User: What is the target, and where does the antibody sit on it?

Expert: It is a DUF4406 domain-containing protein from Dyadobacter, possibly just one domain of it. The antibody Fv covers a helix and the neighboring loops and strands. All structures are computed rather than measured, and every outcome comes from a predicted rating of the interface.

User: Here is the target sequence: MKKIYISGKITGVPIEQARAKFAEAERILMCSGMDPVNPMKNGLPETASWKEHMVEDIEMLLDCQAILMLSCWRTSKGAKIKKAIAEQMGMEILTFKERNIDQKNSGAIRQS

And the starting Fv: VH: EVQLVQSGAEVKKPGESLKISCKGSGYSFDDFSMSWVRQMPGKGLEWMGFINLIFSVINYAPSFQGQVTISADKSISTAYLQWSSLKASDTAMYYCARRDLGPTEGSKYSWGQGTLVTVSS VL: DIQMTQSPSSLSASVGDRVTITCRASQSVKDMLAWYQQKPGKAPKLLIYAASRLQSGVPSRFSGSGSGTDFTLTISSLQPEDFATYYCQQLMGQTHTFGQGTKVEIK

Predicted complex (target, then binder):
């Protein structure tokens, strides 16, 4: 089962909103027969620093075969760093093409 | 609007090959899995397998492994279910299906209309 | 492979009755559970996704609950159009097994 690291913006986003976005990505990967790795579940205490989170998250990333970039990644320093690492390690870089997790209105019924 | 349109009904004899299709439109075909579901006359739904186009993975239910072939052609947004040698016990309705599992309202879900396959001598 | 046991296999009910259908998974499927309605000769229709989320266009008399291994579909006040067969499906991991179905009939 392929391990997929979920990468996106956590810092500067309401925590429950971030949890919901990462949980949604997690569900889609599980439904697809993949093994999601969710950094919001990295096991660190709430008092852990950004640096401590980054170290743990990079360790988790390096165990994966691919990285899934959530659309909010473009405004996240941590996500950009992890994408760069994944690129240098030759990991597959994945995105959702539109509307399922990264944008609230993308779930609405639309004319084609 | 998400639509899954399946190929028409088939009447076949035992031993013949068959490939049925499911064409998707109104969504990003490559972003999701497409499942195939069998329903034998008067029976319940049986999940046969899926093709995951994001990750290029095909998984089969154990009872269908080696019995059918699932494939897709991304260029025409079409998934396929194929038999090399049909049996009378393959007589059933076959559905393709895609759905959204997220906590957001999954407005782009779909089942195909079904393809009836009748295998008799 | 995750087994889904659906109960009851069939039931008879009157219009206006509260109907409850259960599914039990052989291991945790978290909230990765869907409920479908199927009428004779028609493709299944999604009612509930993510165990408890009502699909757009589905009447509010339908509700889903549960997580992990035990799940319930409830129809609060049965209507004439609700006589159908209902299925649960788990979508966890590499296989997506259905329950065997529950036929809801007019008494």
């Amino acid at each position: 089962m392929k391990k997929i690291y979920i990468s996106g913006k956590i810092t500067g986003v309401p925590i429950e909103q971030a949890r919901a976005k990462f949980a949604e990505a997690e569900r889609i990967l599980m439904c697809s027969g993949m093994d999601p790795v969710n950094p919001m579940k990295n096991g660190l205490p709430e008092t852990a620093s950004w640096k401590e989170h980054m170290v743990e998250d990079i360790e988790m990333l390096l165990d994966c075969q691919a990285i899934l970039m959530l659309s909010c990644w473009r405004t996240s320093k941590g996500a950009k760093i992890k994408k760069a690492i994944a690129e240098q390690m030759g990991m597959e870089i994945l995105t959702f093409k539109e509307r399922n997790i990264d944008q609230k209105n993308s779930g609405a019924i639309r004319q084609s | 609007e998400v639509q899954l349109v399946q190929s028409g009904a088939e009447v076949k004899k035992p031993g013949e090959s068959l490939k049925i299709s499911c064409k998707g439109s109104g969504y990003s075909f490559d972003d999701f899995s497409m499942s195939w579901v069998r329903q034998m006359p008067g029976k319940g739904l049986e999940w046969m397998g899926f093709i995951n186009l994001i990750f290029s993975v095909i998984n089969y239910a154990p009872s269908f492994q080696g019995q059918v072939t699932i494939s897709a052609d991304k260029s025409i947004s079409t998934a396929y279910l194929q038999w090399s040698s049909l049996k009378a016990s393959d007589t059933a309705m076959y559905y393709c299906a895609r759905r959204d599992l997220g906590p957001t309202e999954g407005s782009k879900y779909s089942w195909g209309q079904g393809t009836l396959v009748t295998v008799s001598s | 492979d995750i087994q889904m046991t659906q109960s009851p296999s069939s039931l008879s009910a009157s219009v206006g009755d509260r109907v409850t259908i259960t599914c039990r998974a052989s291991q945790s499927v978290k909230d990765m559970l869907a409920w479908y309605q199927q009428k004779p000769g028609k493709a299944p229709k999604l009612l509930i996704y993510a165990a408890s989320r009502l699909q757009s266009g589905v009447p509010s008399r339908f509700s889903g609950s549960g997580s992990g291994t035990d799940f319930t579909l409830t129809i609060s006040s049965l209507q004439p159009e609700d006589f159908a067969t209902y299925y649960c499906q788990q979508l966890m991991g590499q296989t997506h097994t259905f329950g065997q179905g529950t036929k809801v009939e007019i008494k």

Which residues form the site?

Expert: The target's helix presents Arg27, Met30, Cys31 and Ser32. Leu29, Met34, Leu94 and Phe96 form a hydrophobic patch, with Lys97 nearby. Numbering is sequential along each chain, and residues without a heavy-chain or light-chain label are the target's. The reference is the best design so far, initially this Fv.

User: The first round is heavy-chain G26N/F32L/K108L, where no original residue steadily touches the target. What's the likely effect?

Expert: A predicted loss in binding, and no reliable pose emerges. Contacts don't explain it, though the substitutions may disturb the loops' shape.

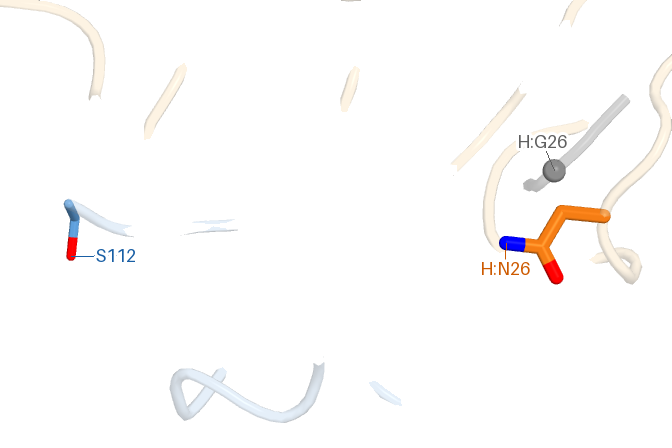
Heavy-chain G26N with target Ser112, showing the old side chain in gray, the new in orange and the target in blue. Throughout, dashed lines are the polar contacts of just the one model drawn; a bond that most other predictions lack is treated as absent in the text.

User: Next is heavy-chain G26T/E105Y with light-chain Q94S. Only light-chain Gln94 has steady contacts, against Met1 and Gly33. Does this undermine what the reference does well?

Expert: No, it is predicted to keep pace, and the reference stays. In a shifted pose, heavy-chain Tyr105 meets target Arg99, while light-chain Ser94 only grazes Gly33. Gain and loss may cancel.

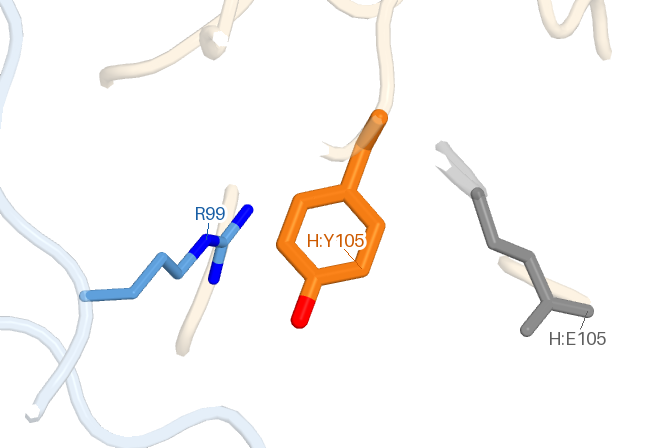
Heavy-chain E105Y with target Arg99.

User: Take heavy-chain D30T/S107G with light-chain Q94K. The aspartate forms a salt bridge with Lys97, the serine has no steady partner, and the glutamine rests on Met1 and Gly33. Would you expect a looser hold?

Expert: Yes, the predicted hold is far looser, with no dependable pose. Removing a salt bridge, adding a positive charge or making a loop more flexible could each contribute.

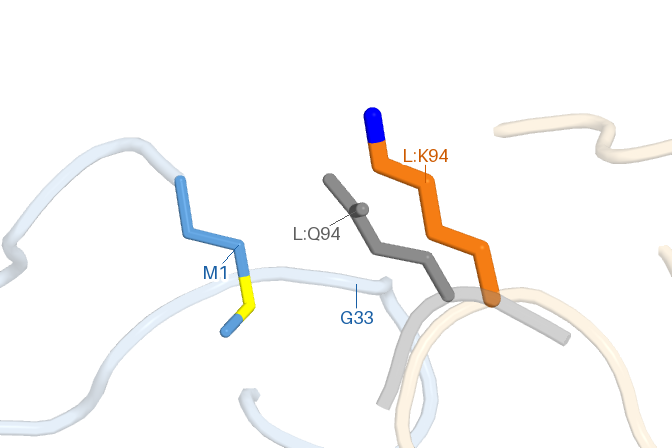
Light-chain Q94K with target Met1 and Gly33.

User: What's the verdict on heavy-chain D31N/P103I? The aspartate lies against Lys97 and hydrogen-bonds to its backbone, while the proline brushes Glu24.

Expert: Favorable: stronger predicted binding, making this the reference. Heavy-chain Asn31 keeps both interactions, and heavy-chain Ile103 packs against Arg27 and Cys31. As the pose shifts, heavy-chain Phe55 reaches Ile28 and heavy-chain Arg99 bonds to the Cys31 backbone, though some light-chain packing goes. Better coverage of the helix may explain the gain, but neither substitution is tested alone.

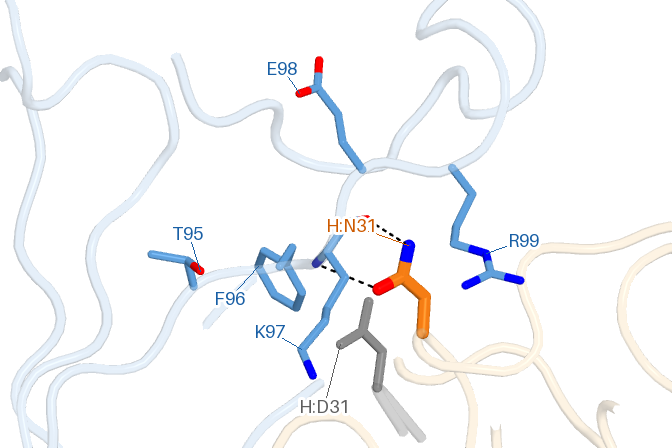
Heavy-chain D31N with target Phe96, Lys97 and Glu98.

User: What's the likely effect of heavy-chain D30Y/L101S/G102F? The aspartate now packs against Lys97, the leucine against Ile28, and the glycine makes a backbone hydrogen bond to Arg27.

Expert: Binding is predicted to weaken. The tyrosine and serine keep those partners, but the phenylalanine meets Ile109 instead of bonding to Arg27. The pose moves, heavy-chain Ile103 leaves Cys31, and light-chain Arg53 approaches the like-charged Arg27. Bulk in place of glycine may pull this loop out of position.

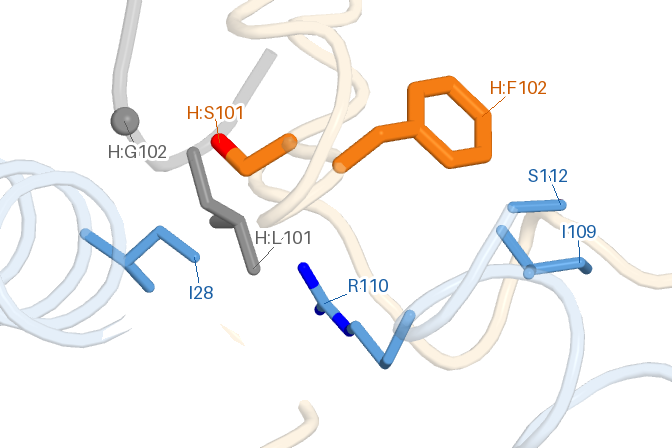
Heavy-chain L101S/G102F with target Ile28 and Ile109, the old binder laid onto the new pose.

User: Consider heavy-chain F55Y with light-chain G93E. The phenylalanine touches Ile28, Leu29, Ser32, Met34, Leu94 and Phe96, and the glycine bonds backbone to backbone with Met30 and Gly33. Does this undermine the reference?

Expert: Yes, severely in the prediction, and no convincing pose remains. A hydroxyl may be costly to bury in that hydrophobic patch, and glutamate may crowd the close backbone pairing.

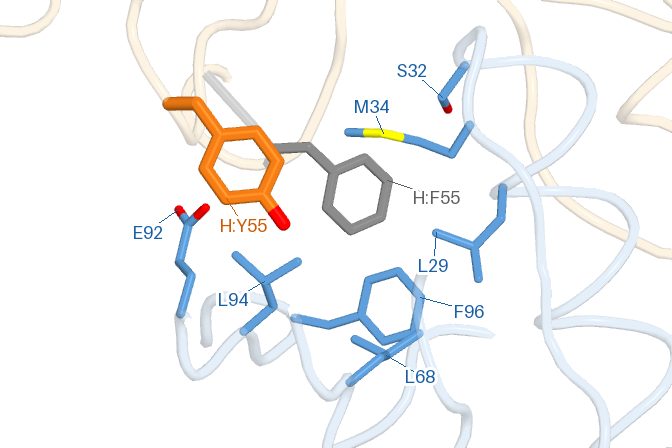
Heavy-chain F55Y with target Leu29, Met34, Leu94 and Phe96, the variant laid onto the earlier pose.

User: Would you expect heavy-chain N31H with light-chain L91V to loosen the hold? The asparagine bonds to the Lys97 backbone, and the leucine skims Cys31.

Expert: Yes, it is expected to loosen. The valine packs against Cys31, but the histidine rests on Phe96 without the Lys97 bond. The shifted pose also drops hydrogen bonds to Arg27 and Cys31, so added packing probably fails to repay lost polar contacts.

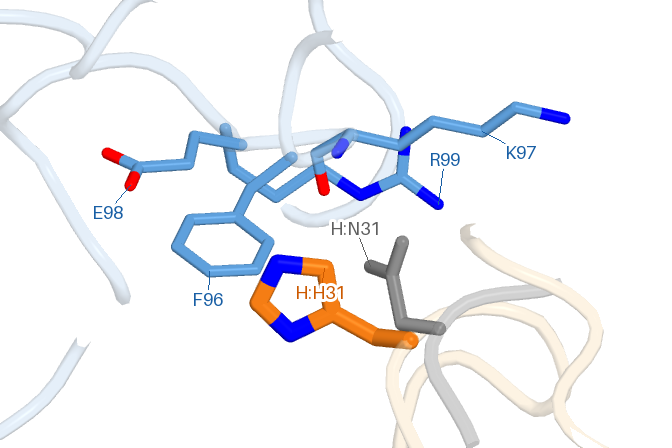
Heavy-chain N31H with target Phe96 and Lys97.

User: What's the verdict on heavy-chain D30T with light-chain M32F/L91Y? The aspartate leans on Lys97, the methionine covers Arg27, Met30 and Cys31, and the leucine only skims Cys31.

Expert: Favorable: predicted binding strengthens, and this becomes the reference. The phenylalanine keeps the methionine's partners, the tyrosine packs against Cys31, and the threonine just brushes Lys97. Heavy-chain Ile103 gains a backbone bond to Glu24, while heavy-chain Arg99 and Gly102 lose their bonds. Broad aromatic rings may cover the helix better, though credit belongs to the set. Evidently D30T, also in round three, is tolerable in this setting.

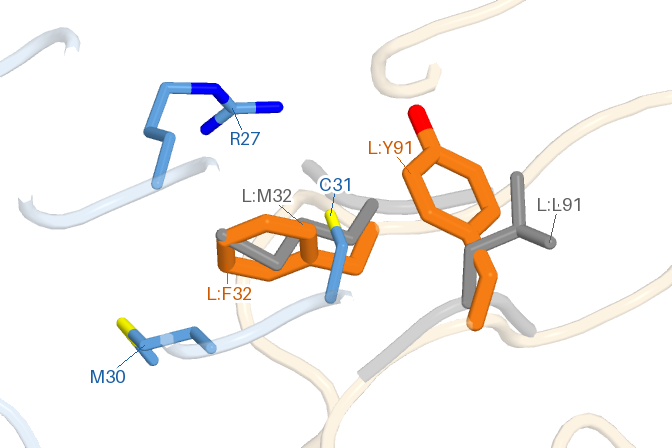
Light-chain M32F/L91Y with target Arg27, Met30 and Cys31.

User: What's the likely effect of heavy-chain L101D with light-chain G93F? The leucine sits on Ile28, and the glycine pairs with the Met30 and Gly33 backbones.

Expert: Likely a loss in predicted binding. The aspartate lies against Cys31 instead of Ile28, which heavy-chain Phe55 also loses. The new phenylalanine makes only glancing contacts, without the backbone bonds. Both lost hydrophobic packing and lost pairing plausibly matter.

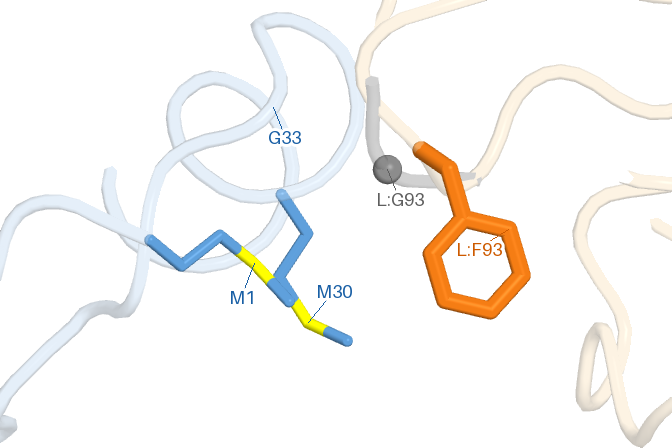
Light-chain G93F with target Met1, Met30 and Gly33.

User: Neither original residue in heavy-chain S33Q/L53N steadily touches the target. Does this pair undermine the reference?

Expert: No, it is predicted to build on it and becomes the new reference. The glutamine hydrogen-bonds to the Cys31 backbone, apparently spanning a gap too wide for serine. The asparagine has no steady partner, although it could help indirectly.

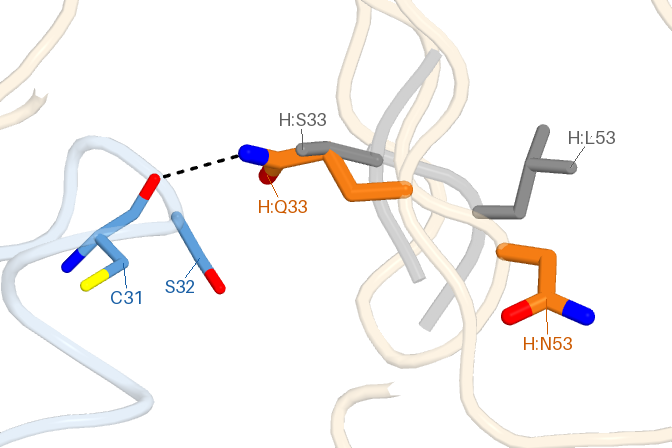
Heavy-chain S33Q/L53N with target Cys31 and Ser32.

User: Would you expect heavy-chain F50M/R99L to loosen the hold? The phenylalanine packs against Ser32, and the arginine lightly touches Cys31.

Expert: Yes, the modelled hold loosens. The leucine packs against Cys31, but the methionine leaves Ser32 and merely grazes Cys31. A flexible chain may support the helix end less well than a ring, and losing the arginine may also cost something.

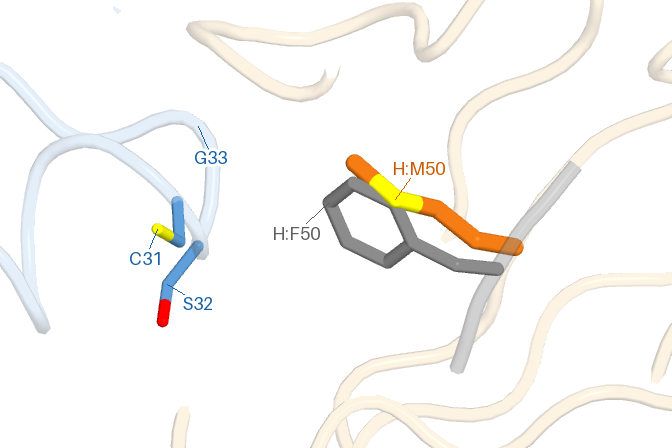
Heavy-chain F50M with target Cys31, Ser32 and Gly33.

User: What's the verdict on heavy-chain Y27F/L101F? The tyrosine has no steady contact, and the leucine sits on Ile28.

Expert: Indifferent: no real predicted change, so the reference stands. Heavy-chain Phe27 makes no steady contact either, while heavy-chain Phe101 keeps Ile28 and adds Cys31. Either hydrophobic side chain seems adequate there.

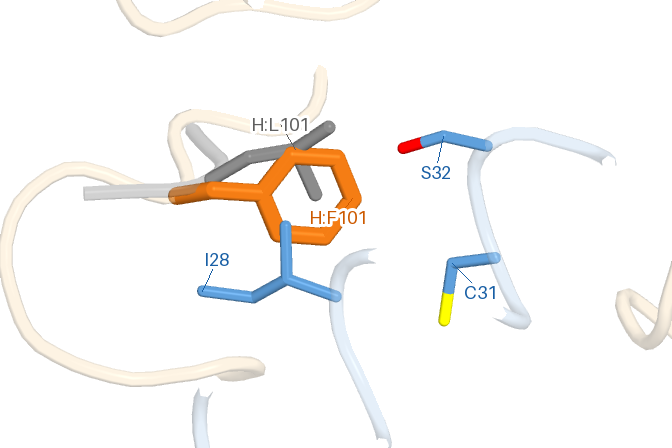
Heavy-chain L101F with target Ile28, Cys31 and Ser32.

User: What's the likely effect of heavy-chain F55Y with light-chain D31S? The phenylalanine fills the hydrophobic patch, and the aspartate forms a salt bridge with Arg27.

Expert: A large predicted loss in binding, with no trustworthy pose. Both rounds containing F55Y end this way, which casts suspicion on its hydroxyl. It never appears alone, however, and serine cannot replace the salt bridge.

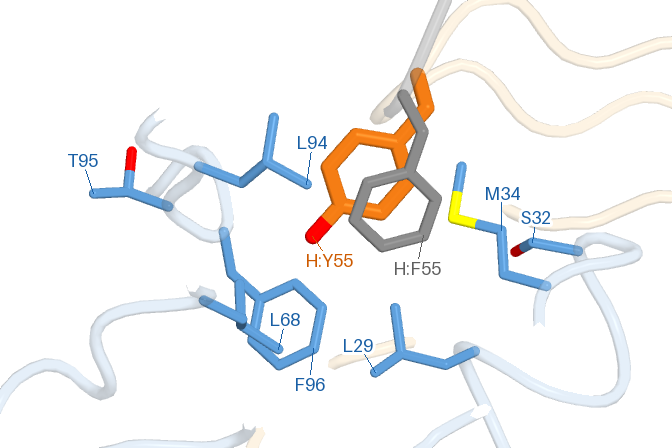
Heavy-chain F55Y with target Leu29, Met34, Leu94 and Phe96.

User: Does heavy-chain N31L with light-chain G93F undermine the reference? The asparagine bonds to the Lys97 backbone, and the glycine to the Met30 and Gly33 backbones.

Expert: Yes, it is predicted to. The leucine only brushes Phe96, and the phenylalanine hardly reaches Met30 and Gly33. Trading hydrogen bonds for faint hydrophobic contact probably explains the decline.

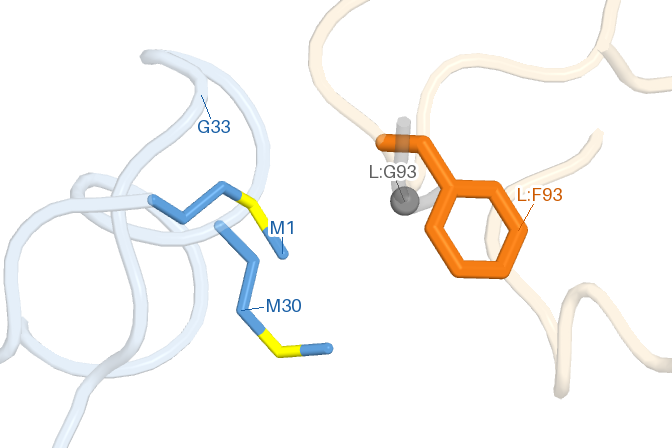
Light-chain G93F with target Met1, Met30 and Gly33.

User: Would you expect light-chain Y91R/G93N to loosen the hold? The tyrosine now hydrogen-bonds to Arg27 and packs against Cys31, while the glycine makes its backbone pairing.

Expert: Yes, it loosens in the prediction, and the pose shifts. The asparagine preserves the pairing and adds contact with Met1. The arginine loses the Arg27 bond and scarcely touches Cys31, making it the likelier cause, perhaps because Arg27 repels it.

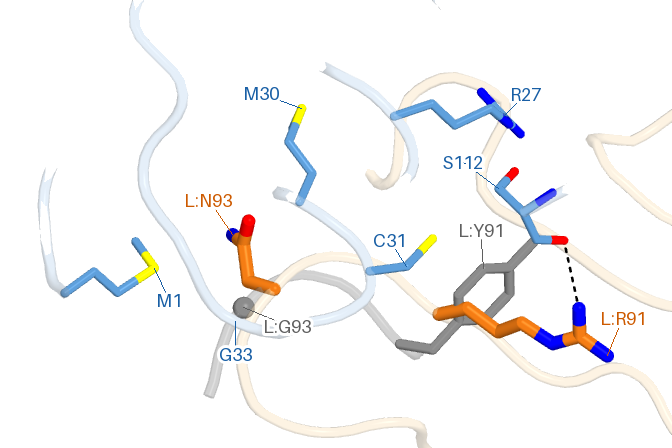
Light-chain Y91R/G93N with target Met1, Arg27, Met30, Cys31 and Gly33.

User: What's the verdict on heavy-chain I54L/V57I/R99L? The isoleucine contacts Phe96, the valine contacts Met34, and the arginine lightly touches Cys31.

Expert: Unfavorable: weaker predicted binding. All keep their partners, heavy-chain Gln33 adds a bond to Ser32, and light-chain His96 packs against Cys31, so contacts don't explain it. R99L appears in both this round and the weaker round eleven, hinting that the arginine matters indirectly.

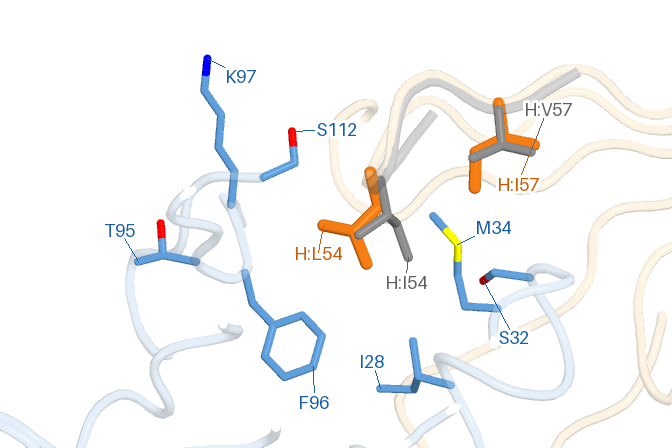
Heavy-chain I54L/V57I with target Met34 and Phe96.

User: Which design comes out best overall?

Expert: The round ten design, carrying heavy-chain D30T/D31N/S33Q/L53N/P103I and light-chain M32F/L91Y. It is predicted to bind far better than the start, with a confidently modelled interface.

Its sequence is: VH: EVQLVQSGAEVKKPGESLKISCKGSGYSFTNFQMSWVRQMPGKGLEWMGFINNIFSVINYAPSFQGQVTISADKSISTAYLQWSSLKASDTAMYYCARRDLGITEGSKYSWGQGTLVTVSS VL: DIQMTQSPSSLSASVGDRVTITCRASQSVKDFLAWYQQKPGKAPKLLIYAASRLQSGVPSRFSGSGSGTDFTLTISSLQPEDFATYYCQQYMGQTHTFGQGTKVEIK

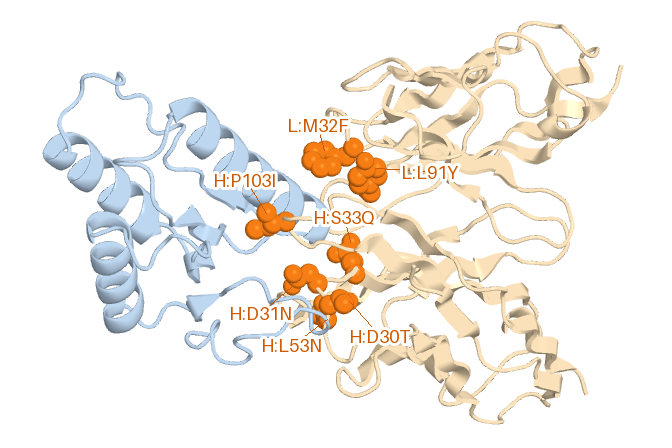
The final complex, with the target pale blue, the binder pale orange and side chains that differ from the start as orange spheres.

User: What does this target want from a binder?

Expert: The predictions favor hydrophobic cover for the patch around Leu29, Met34, Leu94 and Phe96, centered on heavy-chain Phe55 and flanked by heavy-chain Ile54 and Val57. Along the helix they favor aromatic rings at light-chain 32 and 91 and heavy-chain 50, isoleucine at heavy-chain 103, and leucine or phenylalanine at heavy-chain 101.

The favored polar anchors are heavy-chain Asn31 and Gln33, bonding to the Lys97 and Cys31 backbones, light-chain Asp31 opposite Arg27, and the backbone of light-chain Gly93 against Met30 and Gly33.

Since substitutions come in groups, individual preferences remain inferences. The predictions argue against tyrosine at heavy-chain 55, leucine at heavy-chain 99, positive charge near Arg27, and bulky side chains that displace hydrogen bonds to the target's backbone.